# Mutating an antibody Fv against an M15 family peptidase

Target, an M15 family peptidase from Eubacteriales: MVSVEIPVWRLRNGQKVAGTAHVQVLSSIANDVKEIFTEIYNGPEQFPIESVGGYNWRSNGLGSNHSSGTAIDINPDANPQIDVDSTTVLVGNKWEPGVNPYSIGRDSDVVKAFGKHGWNWGAGFSRADMMHFDY

Starting Fv, with each chain numbered sequentially: VH: QVQLVQSGAEVKKPGSSVKVSCKAFGGNFDIPQISWVRQAPGQGLEWMGRIITVNGTVNYAQKFQGRVTLIADKSTNTAYMELSSLRSEDTAVYYCAGTLFLPFTNAISIWGQGTMVTVSS VL: DIQMTQSPSSLSASVGDRVTITCRASQGVNGYLAWYQQKPEKAPKSLIYAANRLHSGVPSRFSGSGSGTDFTLTISSLQPEDFATYYCQQSYSRTWTFGGGTKVEIK

A model of the two together, with the target as the first chain:
């Protein structure tokens, strides 16, 4: 595992502020991860990243790509796990893309960058996981 | 909207190589991933590998590791699959297949017409 | 690589029948399962992605279900144009795999 330093936008007092974050991933995908977050950072949204996690980010790791270093969670509080009924929030808070600046929209720079690089978005799971991207 | 058009049928001798082309029309070369899938006569579909077009990263099925090479050329909107050390059991139709953006998954949504490759002495 | 086992390998059915095809993965694929239809001497056609989502233009008589390792394609009322071979495929791991196929034949 390696720690990758990534550029991020933070939202502070309504203002976008440049910053950095670190995410631990499998060494073989480290450059790919750096490219993805650089594309998000340079995108027109300036999408704010408050929280990002990779290797062993989730406390459980139940068959998770987080335990293999091939998964990344972004802004969990605004990008929930939603039950199979498509309405019940299991983890996190209501998903409000376009209203909450931390929520990842379907046409967002985040989804486009990960998609270009062949990652899966957890929004496609039966129990949707809106924060989650895996390789 | 987007079409994948493949090169024509080929007849090859054992031990040689084949290079099949797959040209994208109607969307430029903005297809994020190109997979290659083959089908031997009377057999099922067999995934060979994929290429991520933005950076050329490849993933190959273990069976083809070391014999297959995938290339994407953005300047010509064309992907290529090269298979080396051909054997008679490599006789198959070879498809290129594109993953377009779907909001929830990276699944194949568009297929080329197929290229028959026959390996015989 | 994740092995995908389809059953049955073939079946015979009549127009109007309900047809069920199953697909089992050797390990969990988190709903990253697709279904394809292929007619003789034609390229495959994409039917279902993400286990249960229909591709654009696919008739509503097709449905997918399942999670984890066990998945099902259902055709609620078989039509003449549905006689074909059907394949499942996982797209969860870095190396994708197809099932062996299920040939649906006219009875």
């Amino acid at each position: 595992m390696v720690s990758v330093e990534i550029p991020v936008w933070r939202l502070r007092n309504g203002q976008k502020v440049a910053g950095t974050a670190h995410v631990q991933v499998l060494s073989s995908i480290a450059n790919d991860v750096k490219e993805i977050f650089t594309e998000i950072y340079n995108g027109p949204e300036q999408f704010p990243i408050e929280s990002v996690g990779g290797y062993n980010w989730r406390s459980n790791g139940l068959g998770s790509n987080h335990s293999s270093g091939t998964a990344i969670d972004i802004n969990p509080d605004a990008n929930p796990q939603i039950d199979v009924d498509s309405t019940t929030v299991l983890v996190g808070n209501k998903w409000e893309p376009g209203v909450n600046p931390y929520s990842i929209g379907r046409d967002s720079d985040v989804v486009k960058a990960f998609g270009k690089h062949g990652w899966n978005w957890g929004a496609g799971f039966s129990r949707a996981d809106m924060m989650h991207f895996d390789y | 909207q987007v079409q994948l058009v493949q090169s024509g049928a080929e007849v090859k001798k054992p031990g040689s190589s084949v290079k099949v082309s797959c040209k994208a029309f109607g969307g430029n070369f903005d297809i994020p991933q190109i997979s290659w899938v083959r089908q031997a006569p009377g057999q099922g579909l067999e995934w060979m590998g994929r290429i991520i077009t933005v950076n050329g990263t490849v993933n190959y099925a273990q069976k083809f590791q070391g014999r297959v090479t995938l290339i994407a050329d953005k300047s010509t909107n064309t992907a290529y699959m090269e298979l080396s050390s051909l054997r008679s059991e490599d006789t198959a139709v070879y498809y290129c297949a594109g993953t377009l953006f779907l909001p929830f998954t990276n699944a194949i949504s568009i297929w080329g017409q197929g290229t028959m490759v026959t390996v015989s002495s | 690589d994740i092995q995908m086992t389809q059953s049955p390998s073939s079946l015979s059915a009549s127009v109007g029948d309900r047809v069920t095809i199953t697909c089992r993965a050797s390990q969990g694929v988190n709903g990253y399962l697709a279904w394809y239809q292929q007619k003789p001497e034609k390229a495959p056609k994409s039917l279902i992605y993400a286990a249960n989502r229909l591709h654009s233009g696919v008739p509503s008589r097709f449905s997918g279900s399942g999670s984890g390792t066990d998945f099902t394609l259902t055709i609620s009322s078989l039509q003449p144009e549905d006689f074909a071979t059907y394949y499942c495929q996982q797209s969860y791991s870095r190396t994708w795999t197809f099932g062996g196929g299920t040939k649906v034949e006219i009875k």

All structures and binding changes here were predicted by a computational model, not measured.

## Heavy I52->P / heavy N106->G / light Y92->F

Combining heavy I52->P / heavy N106->G / light Y92->F was predicted to weaken binding, so the starting design stayed. Heavy I52 had rested against target H117, heavy N106 had hydrogen-bonded to target N120 and the W119 backbone, and light Y92 to target N65. The mutant could not be placed reliably, leaving its contacts unknown. Lost polar groups or a proline-distorted CDR-H2 may have been responsible.

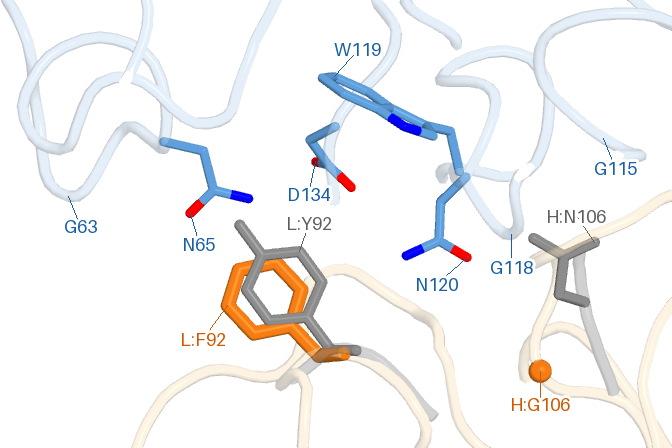
Heavy N106->G / light Y92->F overlaid on the earlier pose near target N65, W119 and N120, with old side chains gray, new ones orange and target residues blue. Here and below, any dashes link polar atoms that lie close in one sampled model; the text goes by what most predictions agree on, which may be fewer bonds.

## Heavy F101->I / light N30->D

Predicted affinity rose with heavy F101->I / light N30->D, making this the best design so far. In CDR-H3, heavy F101 had covered target K112, G115 and K116, whereas isoleucine met only G115 in this model. In CDR-L1, light D30 stayed against target F125 and added hydrogen bonds to the S126 side chain and backbone. Carboxylates are good acceptors, so these bonds may have outweighed contacts lost elsewhere with target G124 and N65, though neither mutation was tested alone.

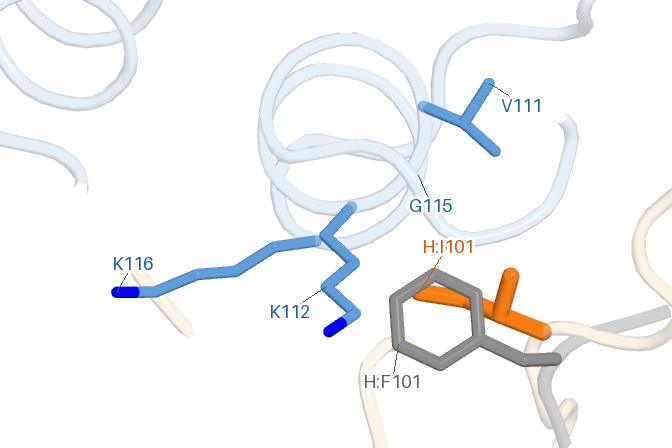
Heavy F101->I beside target K112, G115 and K116.

## Light Y92->R

Light Y92->R was predicted to strengthen binding and was kept. The CDR-L3 tyrosine no longer had any lasting target contact. Arginine formed a salt bridge with target D134, lay against F125 and hydrogen-bonded to N120 through its own backbone. Its shape probably suited the site: a long stem for the aromatic ring and a positive tip for the carboxylate.

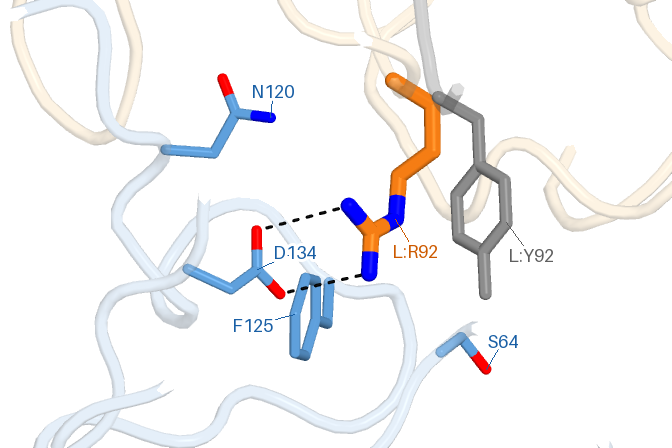
Light Y92->R with target N120, F125 and D134.

## Heavy I101->Y / heavy P103->Q / heavy F104->L

With heavy I101->Y / heavy P103->Q / heavy F104->L, predicted affinity fell, and the mutant was dropped. In the best design so far, heavy I101 spanned target K112, G115 and K116; tyrosine reached only K112. Heavy Q103 lost proline's faint contact with target R106. Heavy L104 met target W121 but gave up phenylalanine's packing against A123 and its backbone hydrogen bond with G124. CDR-H3 seemed to fit less well despite some new contacts, and light R53 also came near the like-charged target R106.

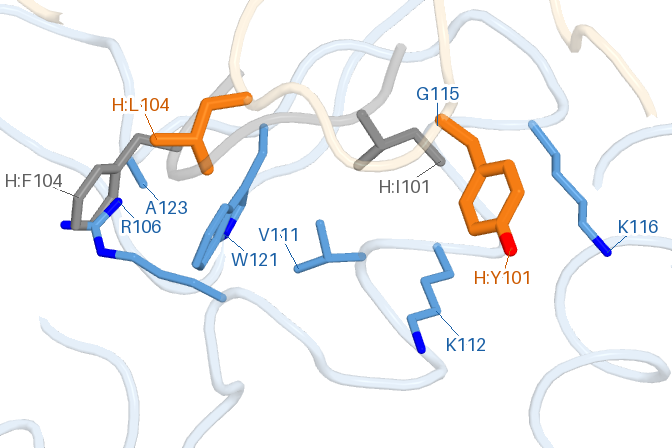
Heavy I101->Y / heavy F104->L among target K112, G115, K116, W121 and A123.

## Heavy V54->Y / light S91->Y

Predicted affinity decreased sharply for heavy V54->Y / light S91->Y, and neither mutation was retained. Heavy V54 had nestled against target K116 and H117, while light S91 had grazed target N120. No dependable bound structure emerged for the mutant. One or both tyrosines may have been too bulky, but contacts could not confirm this.

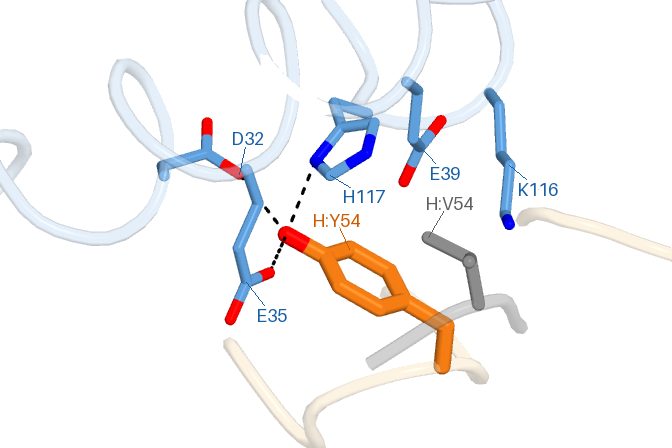
Heavy V54->Y near target E35, E39, K116 and H117.

## Light D30->T / light R94->M

The pair light D30->T / light R94->M was predicted to weaken binding greatly and was discarded. Light D30 had leaned on target F125, which threonine scarcely reached. Light M94 still lay against target Y135 but could not replace arginine's hydrogen bond to its backbone. Light R92 also lost target F125, and light Y32 traded its hydrogen bond to target W121 for one to D134. Looser packing around target F125 plausibly contributed.

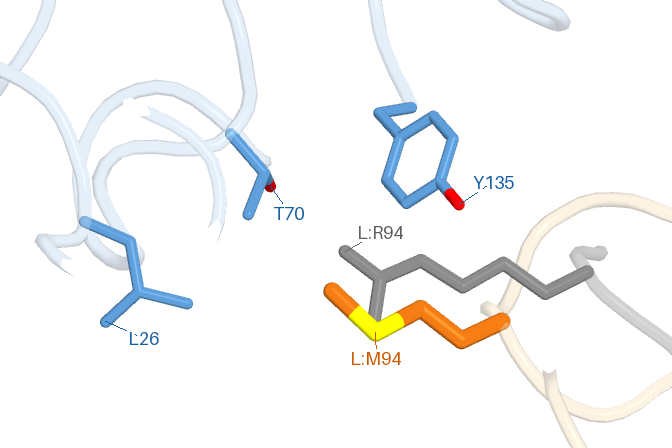
Light R94->M with target L26, T70 and Y135.

## Heavy F104->Y

Heavy F104->Y left predicted affinity about the same and was not adopted. Both residues packed against target A123 and shared a backbone hydrogen bond with G124. Tyrosine also reached target R106, without evident benefit.

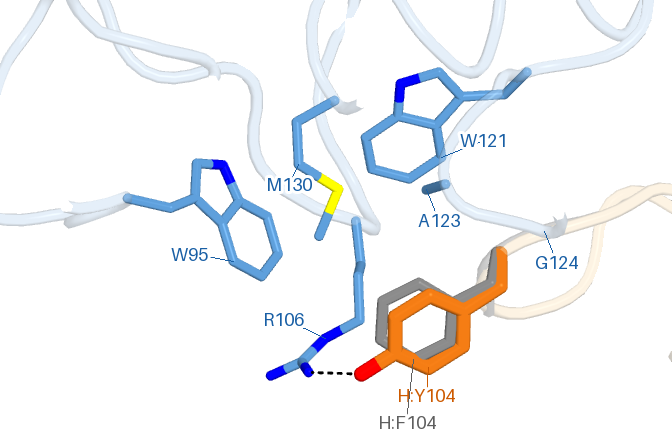
Heavy F104->Y near target R106, A123 and G124.

## Heavy T57->R / heavy P103->G / heavy F104->Y

Together, heavy T57->R / heavy P103->G / heavy F104->Y increased predicted affinity, and all were carried forward. In CDR-H2, heavy T57 had only brushed target Y135; the longer arginine contacted I29, D32 and Y135 and hydrogen-bonded to the S28 backbone. Heavy position 103 stayed peripheral, skimming target V111 instead of R106. Heavy Y104 lost the backbone bond with target G124 but spread across W121, A123 and G124. Because tyrosine alone had been neutral, arginine's reach or glycine's flexibility seemed the likelier cause.

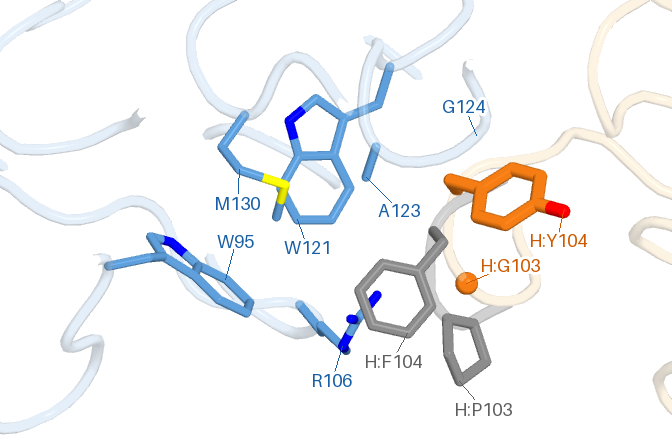
Heavy P103->G / heavy F104->Y with target R106, W121, A123 and G124.

## Heavy N55->S / light Y32->F

The mutant heavy N55->S / light Y32->F was predicted to strengthen binding and became the best design so far. Heavy N55's hydrogen bond to target D32 dwindled to a marginal contact with serine. Light F32 preserved the ring's packing against target N120, G124 and F125 but lost the hydrogen bond to the W121 backbone. These contacts did not explain the gain. Polar groups must shed water to bind, so the lost bonds may not have repaid that cost.

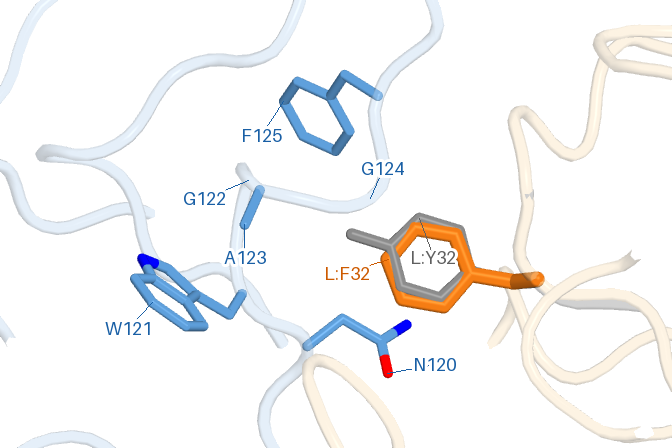
Light Y32->F beside target N120, W121, G124 and F125.

## Heavy R57->I / light D30->N / light F32->Y

After heavy R57->I / light D30->N / light F32->Y, predicted affinity fell steeply, and the mutant was set aside. Heavy R57 had held a salt bridge with target D32, a hydrogen bond to the S28 backbone and packing against Y135; isoleucine merely rested on D32. Light N30 kept target F125 but bonded to the S126 side chain instead of its backbone. Light Y32 retained its packing and added hydrogen bonds to the target W121 and G124 backbones. Removing the charged side chains may have mattered most, although the effects could not be separated.

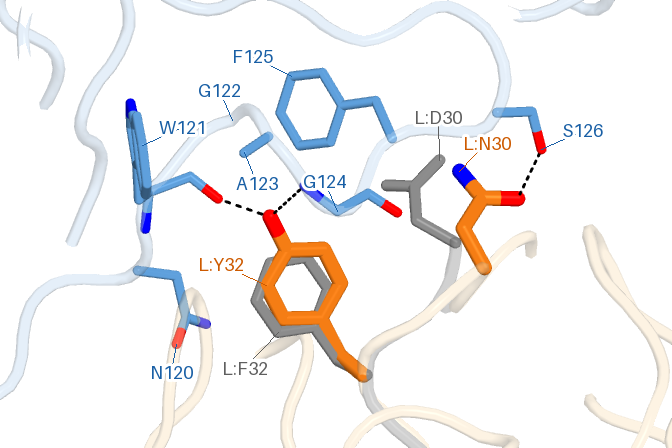
Light D30->N / light F32->Y with target W121, G124, F125 and S126.

## Heavy T105->V

Predicted affinity was essentially unchanged by heavy T105->V, so threonine stayed. It had grazed target N120, and the similarly sized valine grazed G124, suggesting that this side chain contributed little.

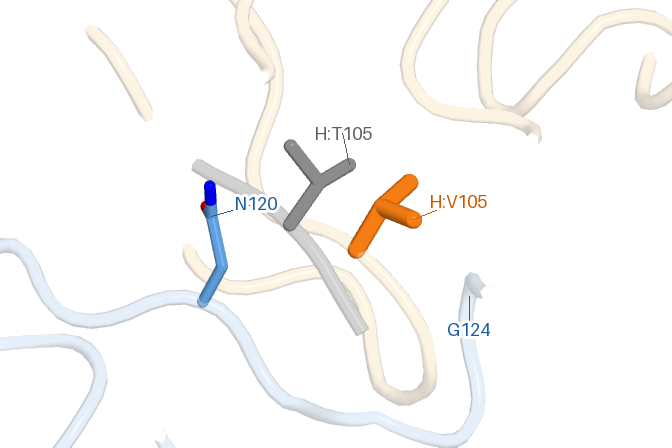
Heavy T105->V near target N120 and G124.

## Heavy P32->S

Heavy P32->S decreased predicted affinity and was rejected. Proline had made only glancing contact with target K116, as serine did with G115 and K116, so the contacts offered no explanation. Proline's rigidity may have helped shape CDR-H1.

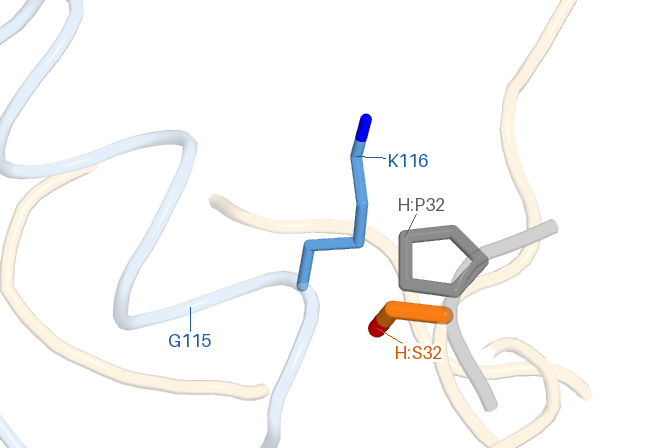
Heavy P32->S beside target G115 and K116.

## Heavy Y104->F

With the reversal heavy Y104->F, predicted affinity held roughly steady, and tyrosine remained. Either residue lay across target W121, A123 and G124 and made a backbone hydrogen bond with W121. The hydroxyl again appeared dispensable.

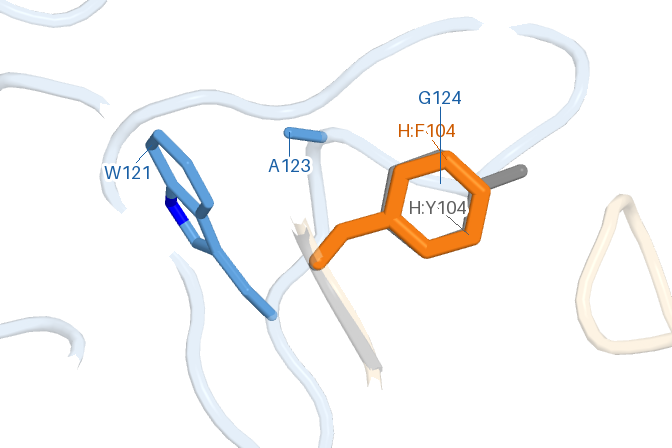
Heavy Y104->F with target W121, A123 and G124.

## Light G31->K

Light G31->K made no clear difference to predicted affinity and was not kept. Its hydrogen bond with target G124 ran from backbone to backbone and survived, probably explaining why lysine was tolerated.

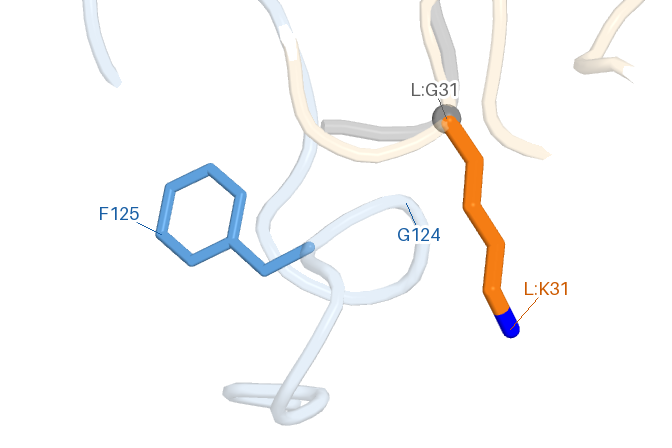
Light G31->K near target G124 and F125.

## The final design

The best design overall: VH: QVQLVQSGAEVKKPGSSVKVSCKAFGGNFDIPQISWVRQAPGQGLEWMGRIITVSGRVNYAQKFQGRVTLIADKSTNTAYMELSSLRSEDTAVYYCAGTLILGYTNAISIWGQGTMVTVSS VL: DIQMTQSPSSLSASVGDRVTITCRASQGVDGFLAWYQQKPEKAPKSLIYAANRLHSGVPSRFSGSGSGTDFTLTISSLQPEDFATYYCQQSRSRTWTFGGGTKVEIK

It carried heavy N55->S / T57->R / F101->I / P103->G / F104->Y and light N30->D / Y32->F / Y92->R. Its predicted affinity was far above that of the start, and its interface was modelled with confidence.

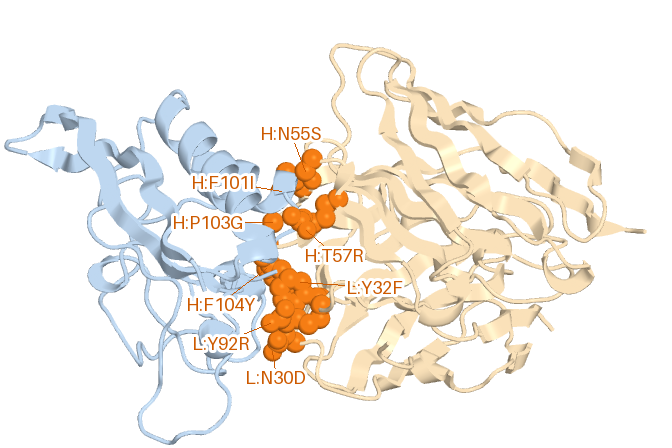
The final complex, with the target pale blue, the binder pale orange and side chains that differ from the start as orange spheres.

## What this target wants from a binder

The predictions favored enclosing target N120 through S126 with an aromatic ring at heavy 104, either F or Y, and with light F32 and D30. They also favored arginines beside target acids: light R92 at D134, the only gain isolated by a single mutation, and heavy R57 at D32. Light R94 held target Y135, while the aliphatic heavy I52, V54 and I101 covered the target helix around K112 through H117.

The predictions disfavored replacing heavy P32 with serine. They also went against mutants that removed the charges at heavy 57, light 30 or light 94, put tyrosine at heavy 54, heavy 101 or light 91, or introduced heavy P52, L104 or G106, although those mutations were tested only in combination. Extra hydrogen bonds alone did not reliably raise predicted affinity.